# Designing a minibinder for putative enoyl-CoA hydratase 1

The target is a bacterial putative enoyl-CoA hydratase 1.

Target sequence: MKITLEQLEAKVGQEVGLSDWLVVDQEMISTFGKLTFDEQFIHMDPERAKTETPFGGTIAHGFLTLSLASKFGLETLPDLEGRTMGINYGFDKIRFLHPVVSGKRIRGRFTLESLTRKGEGQVLQELGVSIEIEGVESPALVAKWLTMSIFEEVTA

Starting binder: MLTKEDIDEIFDIVLKAVKKAHEEDEEGWIDEKTYNEKIKLSQEFKDFFLNRIRDNKKVPLNNVPLKAIYNDLSEEDYYIIRDIILK

Here is the predicted structure of the unmutated complex.
Amino acid sequence: MKITLEQLEAKVGQEVGLSDWLVVDQEMISTFGKLTFDEQFIHMDPERAKTETPFGGTIAHGFLTLSLASKFGLETLPDLEGRTMGINYGFDKIRFLHPVVSGKRIRGRFTLESLTRKGEGQVLQELGVSIEIEGVESPALVAKWLTMSIFEEVTA
Amino acid sequence: MLTKEDIDEIFDIVLKAVKKAHEEDEEGWIDEKTYNEKIKLSQEFKDFFLNRIRDNKKVPLNNVPLKAIYNDLSEEDYYIIRDIILK
């Protein structure tokens, strides 16, 4: 369902999305490690991680967890009436707080912290992001995510 | 050859850094629940290494990315911990 930009503005300071849970399994972690050339044993070798680290198993790369913010956002953030493009503009701050052990579920929680009209059909959103871990009181990470929405220019 | 006393010293530094970061967190990024979870995690890590010493097993402390997990550690604290590990 689409909402207007005015309706989204009314949500500043509020939670605007909470995704479904996603299992972070070993296949996902191993694929990411191979893709990004970070094949450290704490990610890639379950038996060694179990016996040689206090994690009890392998852990997800912090960057894997961060990259999933896009998936969680696509699932749950409001769609805007008249938007022709959304741009992953950047992050102002990221803090990694807790490891995600292979087999745990995570989800994204999004708060709209600000919305700024930039002119020429551009709207900058600042989103508070928390990637939660099922059963763990600390999120895996928190971040301030910047997205730019582009709206179709209206001609007379 | 890490001793029990070495592990105690390392994790005393870690726990103090976690507490200080929580106390100085003006933006509220580390709420009480997150702080408690970080303390719990730190104790679990400490116990893992203490149990390995008790069991006469290798103590692979450098396999845990303490700096990446505890980004609250000051540069000074990190070097103190590193010196204990590498002695």

All structures and binding effects described here are computer predictions, not laboratory measurements.

## Along the binder's second helix

What happens when the starting binder takes on E27A, K38L and F45L? Its Glu27 forms a salt bridge with target Lys93, Lys38 grazes target Leu97, and Phe45 rests on target Pro54 and Phe55.

Result: The trio is predicted to destabilize the complex greatly, and the starting design remains the current lead. No reliable binding pose emerges. Losing a charge pair and an aromatic ring together may be too costly.

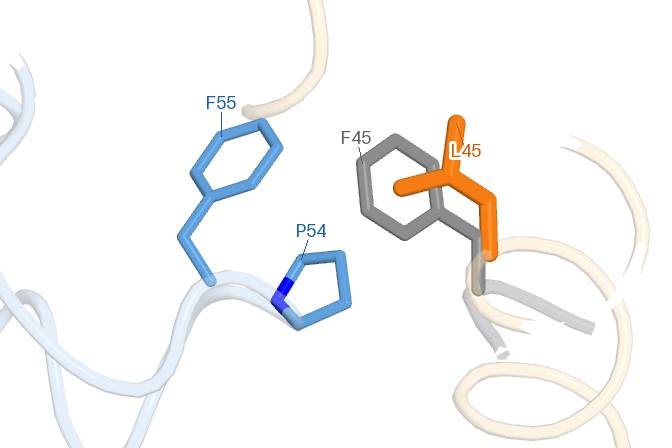
F45L beside target Pro54 and Phe55, with the old side chain in gray, the new one in orange and target residues in blue. These views use one predicted model apiece and draw its polar contacts as dashes; only those that persist from model to model count as bonds in the text.

How do T34V, S42A and E44K fare? Binder Thr34 sits against target Ser138, while Ser42 and Glu44 have no lasting contact with the target.

Result: This candidate is predicted to stabilize the complex and becomes the current lead. Val34 touches target Leu97 as well as Ser138, Lys44 brushes target Pro54, and Ala42 stays clear. Binder Glu37 also gains a hydrogen bond to the backbone of target Glu137. Valine replaces threonine's hydroxyl with a methyl, which plausibly suits a leucine neighbor, though the credit is shared.

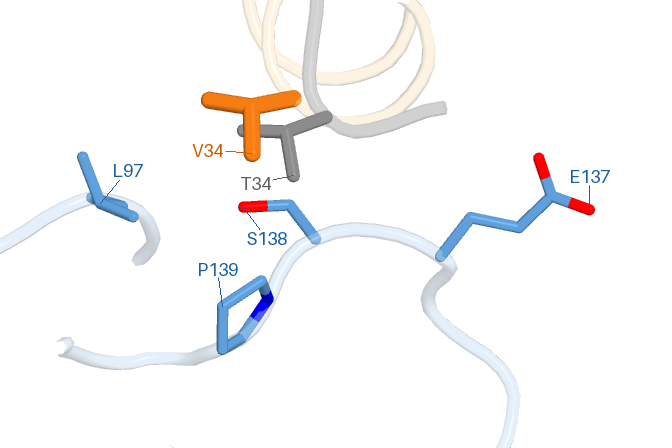
T34V with target Leu97, Glu137, Ser138 and Pro139.

What about E37M, F45Y and F48L? Besides its hydrogen bond, binder Glu37 lies along target Val136, Glu137 and Ser138. Phe45 covers target Pro54 and Phe55, and Phe48 meets target Glu52, Thr53 and Pro54.

Result: Together they are predicted to destabilize the complex. Met37 touches target His98 and Ser138, Tyr45 trades target Phe55 for Thr53, and Leu48 lets go of Pro54. Methionine removes a like-charge pairing with target Glu137, but its side chain cannot replace the hydrogen bond, which may matter more.

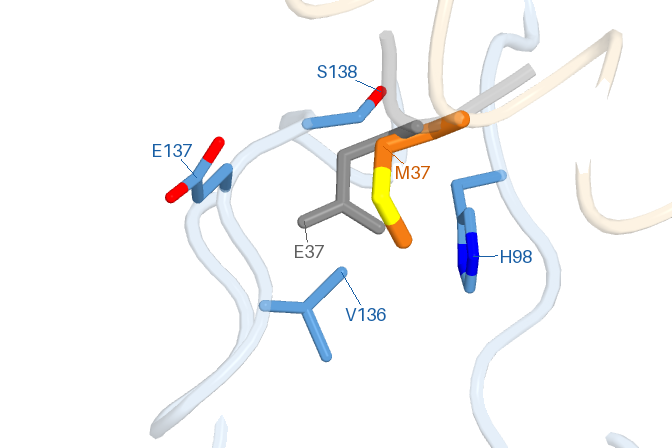
E37M with target His98, Val136, Glu137 and Ser138.

What do E37K, L41M and F45K do? Binder Glu37 sits near the similarly negative target Glu137, Leu41 leans on target Pro99, and Phe45 lies over target Pro54 and Phe55.

Result: The prediction is a severe destabilization, with no trustworthy pose. Lys37 might in principle attract target Glu137, but Lys45 brings a charge to a nonpolar patch, a likely penalty.

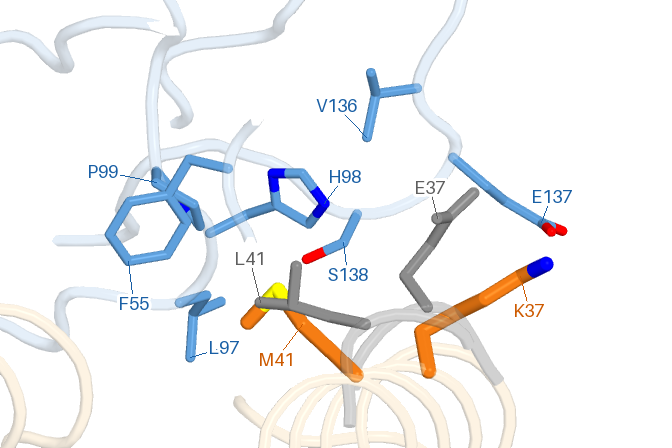
E37K and L41M with target Phe55, Leu97, His98, Pro99, Val136, Glu137 and Ser138.

## The edge strands and neighboring loops

Where do V34A, K44R, V64N and I69T lead? Binder Val34 touches target Leu97 and Ser138, Lys44 skims target Pro54, and Ile69 meets target Phe55. Val64 has no steady partner.

Result: These mutations are predicted to destabilize the complex substantially. Arg44 hydrogen-bonds to the backbone of target Pro54, and Asn64 to target Gln40. However, Ala34 loses Leu97, Thr69 only grazes target Phe55 and Pro99, and binder Glu37 loses its hydrogen bond. The new polar contacts apparently do not repay these losses.

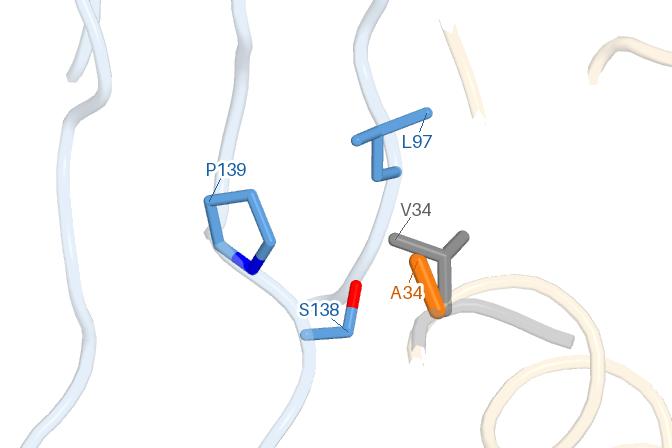
V34A with target Leu97, Ser138 and Pro139.

How does the binder respond to W29F, E37S and I69Q? Its Trp29 spreads over target Lys93, Arg95 and Val142 through Lys144. Glu37 holds the target's Val136–Ser138 loop, and Ile69 touches target Phe55.

Result: A large loss of complex stability is predicted. Phe29 no longer reaches target Ala143, Ser37 makes only glancing contacts, and Gln69 has no steady ones. Smaller or more polar side chains probably loosen several parts of the interface at once.

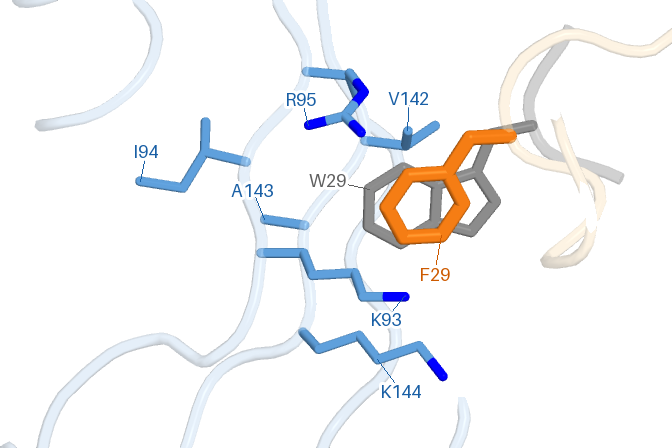
W29F with target Lys93, Ile94, Arg95, Val142, Ala143 and Lys144.

What follows from V34L, K38I, N63K and N71I? Binder Val34 and, faintly, Lys38 touch target Leu97. Asn63 lies against target Phe41 and hydrogen-bonds to target Glu52, while Asn71 bonds to the backbone of target Phe96.

Result: The candidate is predicted to be strongly destabilizing. Ile38 settles on Leu97, but Leu34 shifts to target Pro139. Both asparagine hydrogen bonds disappear, as does that of binder Glu37. A new salt bridge from binder Lys33 to target Glu137 seems insufficient to compensate.

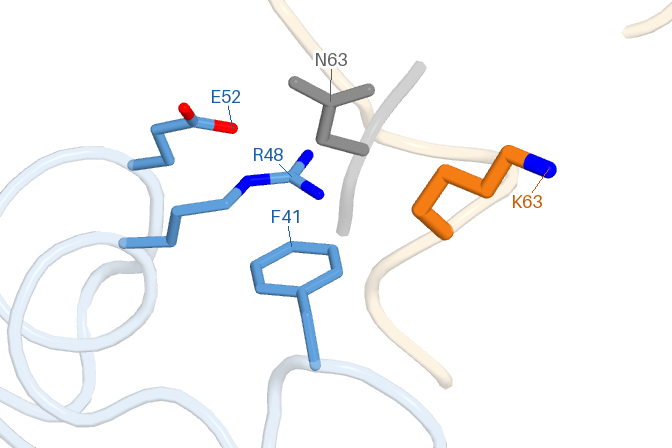
N63K with target Phe41, Arg48 and Glu52.

## Around target Pro54 and Leu97

What is the effect of E37A, F48L and N71L? Binder Glu37 and Asn71 hydrogen-bond to the target backbone at Glu137 and Phe96 respectively, and Phe48 spans target Glu52 through Pro54.

Result: This set is predicted to destabilize the complex. Ala37 keeps only target Ser138, Leu48 keeps only target Thr53, and Leu71 has no stable contact. Binder Tyr70 gains target Leu97 through Pro99, but the lost hydrogen bonds, including the one from binder Asn63, may outweigh that.

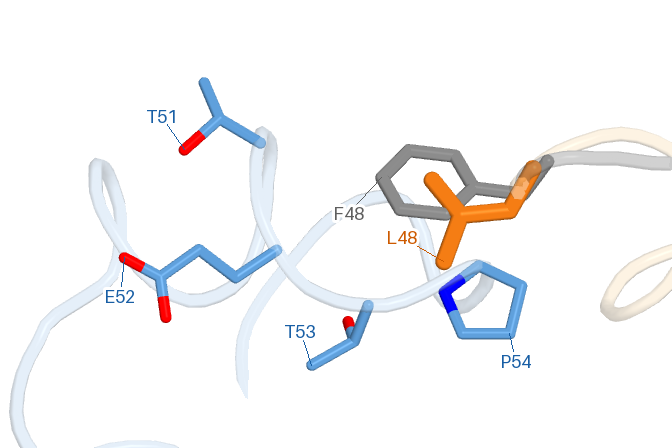
F48L with target Thr51, Glu52, Thr53 and Pro54.

How do V34T, K44E and K67M compare with the current lead? Binder Val34 nestles against target Leu97 and Ser138, Lys44 brushes target Pro54, and Lys67 has no regular partner.

Result: They are predicted to destabilize the complex sharply. Thr34 exchanges Leu97 for target Pro139, neither Glu44 nor Met67 engages the target, and binder Glu37 loses its hydrogen bond. Two earlier mutations are reversed here, which suggests that at least one of them was useful.

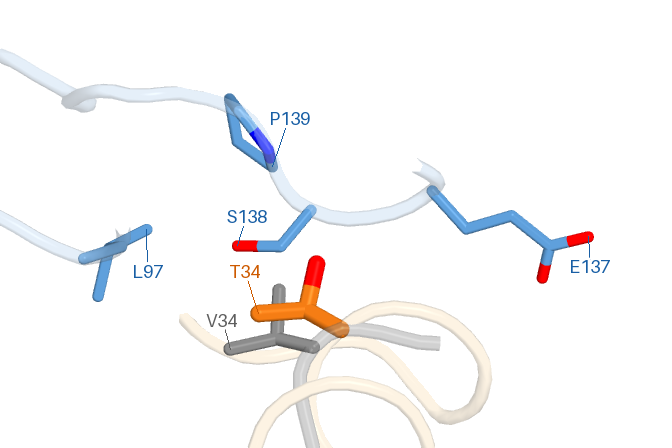
V34T with target Leu97, Glu137, Ser138 and Pro139.

And H22R, F48L and R52K? Binder His22 has no steady target contact, Phe48 covers target Glu52 through Pro54, and Arg52 hydrogen-bonds to the backbone of target Thr51.

Result: The combination is predicted to stabilize the complex, making it the current lead. Lys52 preserves the hydrogen bond, Leu48 touches only target Thr53, and Arg22 stays off the target. Binder Phe45 adds Thr53, and binder Glu27 moves its salt bridge from target Lys93 to Lys144. These contacts offer no clear explanation. Since F48L also appears in two destabilizing candidates, leucine may simply be tolerated.

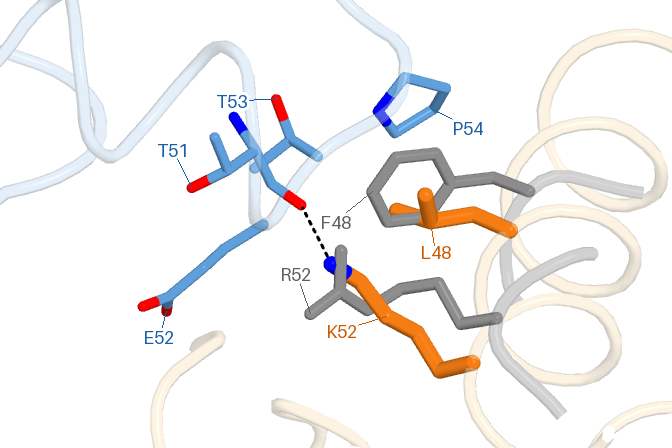
F48L and R52K with target Thr51, Glu52, Thr53 and Pro54.

## From the binder's loop to its third helix

What comes of W29F, K33L, K44R and N63Q? Binder Trp29 covers the target strands around Arg95 and Ala143. Lys33 touches target Glu137, Lys44 now rests on target Pro54, and Asn63 meets target Phe41.

Result: The complex is predicted to become much less stable. Leu33 and Arg44 keep the same partners, while Gln63 leaves Phe41 to hydrogen-bond with target Arg48. Phe29 loses target Ala143 and Lys144, and binder Phe45 loses target Phe55. Both W29F candidates miss Ala143, hinting that this surface needs tryptophan's larger ring system.

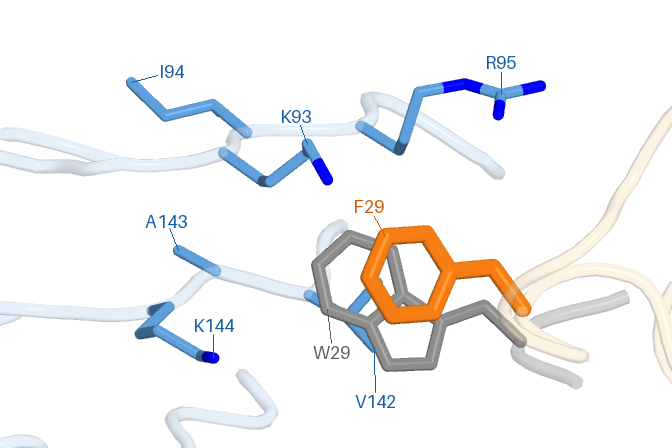
W29F with target Lys93, Ile94, Arg95, Val142, Ala143 and Lys144.

What if the binder carries V34Y, K44W and P65T? Its Val34 lies against target Leu97 and Ser138, Lys44 against target Pro54, and Pro65 against target Ile42.

Result: Major destabilization is predicted, and no dependable pose is found. The bulky aromatics may crowd the interface, and replacing proline may alter the binder's third helix.

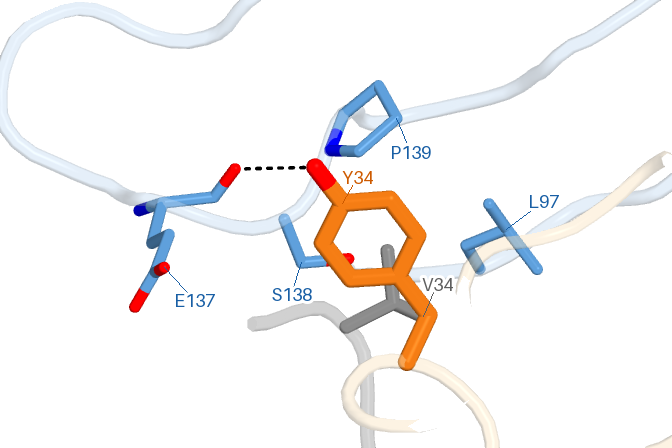
V34Y with target Leu97, Glu137, Ser138 and Pro139.

How do V34T, P60A and V64I play out? Binder Val34 contacts target Leu97 and Ser138, Pro60 sits on target Glu52, and Val64 lightly touches target Phe41 and Glu52.

Result: The model predicts that they destabilize the complex. Thr34 and Ile64 retain their predecessors' partners, while Ala60 loses Glu52. A polar hydroxyl beside Leu97 could contribute, but so little changes that the cause is uncertain.

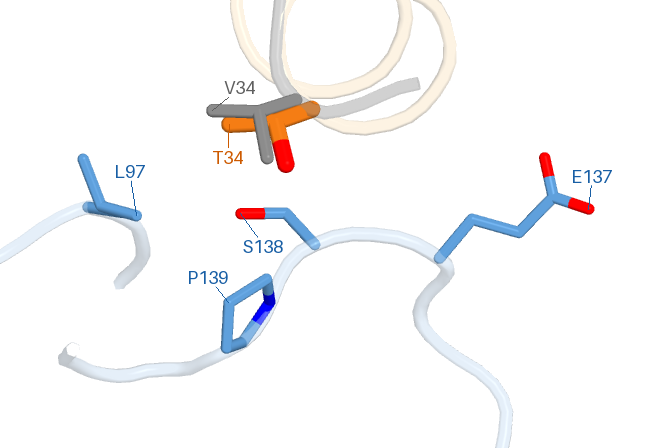
V34T with target Leu97, Glu137, Ser138 and Pro139.

What do K57P, P60I, K67M and R82E bring? Of these binder residues, only Pro60 has a steady contact, with target Glu52.

Result: This candidate is predicted to stabilize the complex greatly and takes over as the current lead. None of the new side chains steadily touches the target. Instead, binder Leu48 gains target Pro54, Val59 gains target Glu52, and Asn62 gains target Phe41, although binder Lys44 leaves Pro54 and Lys52 loses its hydrogen bond. Proline tends to suit a helix's start better than its later turns, so the new proline position may reseat the third helix. No single mutation can be credited.

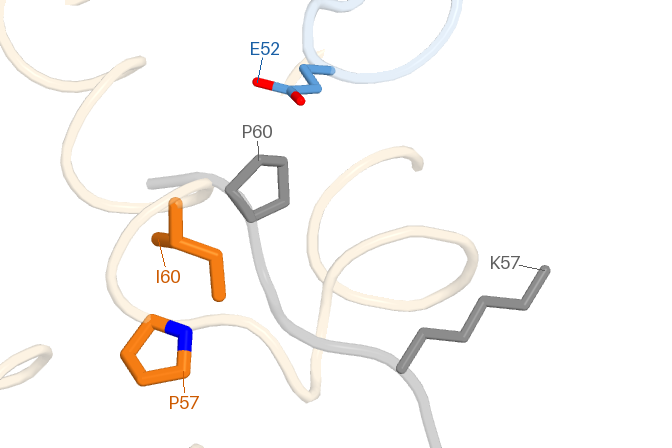
P60I and K57P with target Glu52.

## Between target Pro99 and Lys144

What changes with E27N, K38R and L41I? Binder Glu27 touches target Lys93 and pairs with target Lys144. Lys38 skims target Leu97, and Leu41 bridges target Phe55 and Pro99.

Result: These mutations are predicted to destabilize the complex. Asn27 hydrogen-bonds to Lys93 and Arg38 to the backbone of Leu97, but the salt bridge is gone, and Ile41 swaps its nonpolar partners for target His98. The charge pair and leucine's fit may be worth more than the added bonds.

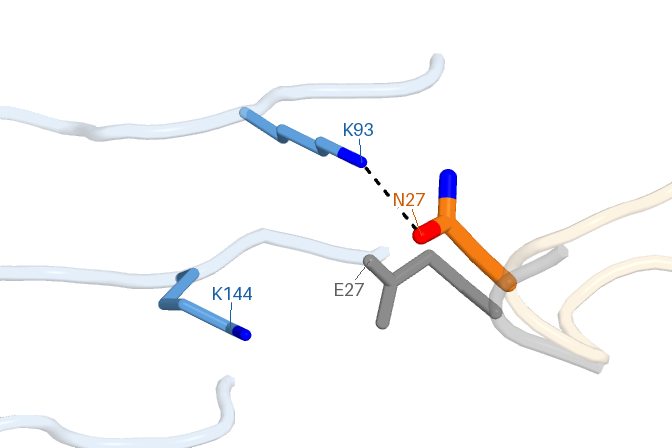
E27N with target Lys93 and Lys144.

How are V34F, L41R and I53V received? Binder Val34 meets target Leu97 and Ser138, Leu41 meets target Phe55 and Pro99, and Ile53 just reaches target Thr51 and Glu52.

Result: A steep drop in complex stability is predicted. Phe34 adds target Glu137 and Pro139, Arg41 hydrogen-bonds to target His98 and the Leu97 backbone, and Val53 grazes only Thr51. Yet Arg41 leaves Phe55, binder Leu48 loses target Pro54, and binder Asn62 loses target Phe41. Extra bulk and charge may unseat the helices.

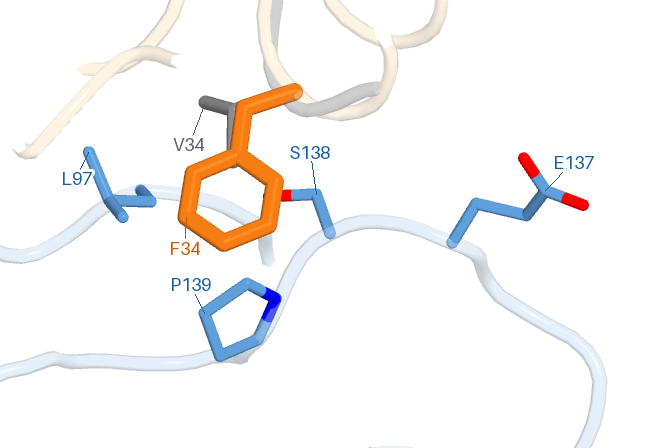
V34F with target Leu97, Glu137, Ser138 and Pro139.

What about E27Q, V34S and E37Y? Binder Glu27 pairs with target Lys144, Val34 rests on target Leu97 and Ser138, and Glu37 hydrogen-bonds to the backbone of target Glu137.

Result: They are predicted to destabilize the complex heavily. Gln27 and Ser34 make only faint contacts. Tyr37 covers the same target loop plus His98, but without the hydrogen bond, and binder Leu41 loses target Pro99. Broader coverage seems a poor substitute for the specific interactions it displaces.

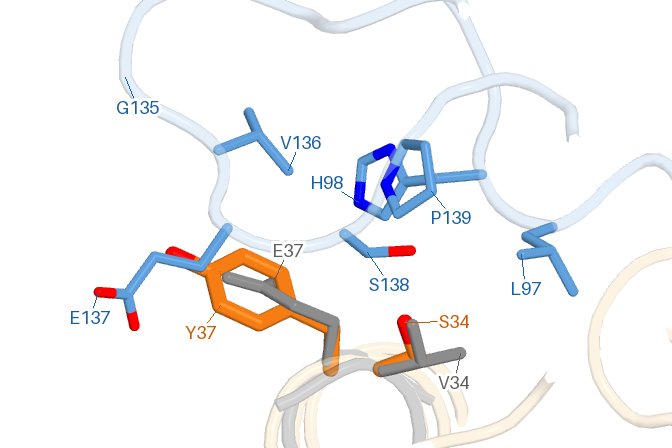
E37Y and V34S with target Leu97, His98, Gly135, Val136, Glu137, Ser138 and Pro139.

## What this target wants

The best design overall carries T34V, S42A and E44K, then H22R, F48L and R52K, and finally K57P, P60I, K67M and R82E. It is predicted to form a far more stable complex than the starting binder, with a confidently modelled interface.

Final binder: MLTKEDIDEIFDIVLKAVKKAREEDEEGWIDEKVYNEKIKLAQKFKDLFLNKIRDNPKVILNNVPLMAIYNDLSEEDYYIIEDIILK

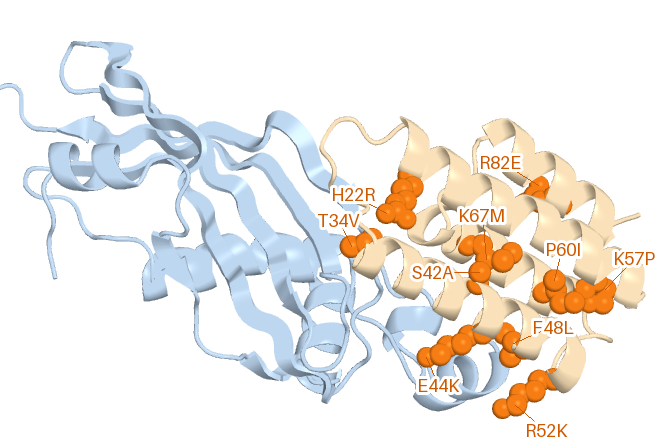
The final complex, with the target in pale blue, the binder in pale orange and side chains that differ from the start as orange spheres.

Because mutations come in groups, preferences at single positions are inferences. At the target's strands, the predictions favor a broad tryptophan at binder position 29 and a negative charge at 27, near target Lys93 and Lys144. Along the second helix, they favor compact, nonpolar Val34 against target Leu97, and Glu37 bonded to the backbone of target Glu137 despite the like charge.

The target's Pro54, Phe55 and Pro99 appear to want nonpolar cover, supplied by binder Leu41, Phe45 and Leu48. On the third helix, binder Val59 and Asn63 meet target Glu52, Asn62 meets target Phe41, Leu66 covers target Ile42 and Phe55, and Tyr70 lies along target Leu97 through Pro99.

The predictions argue against shrinking binder Trp29, neutralizing Glu27, replacing Glu37 or Phe45, making position 34 larger, smaller or polar, and placing a charge at 41 or 45. They favor keeping this packing over trading it for extra hydrogen bonds.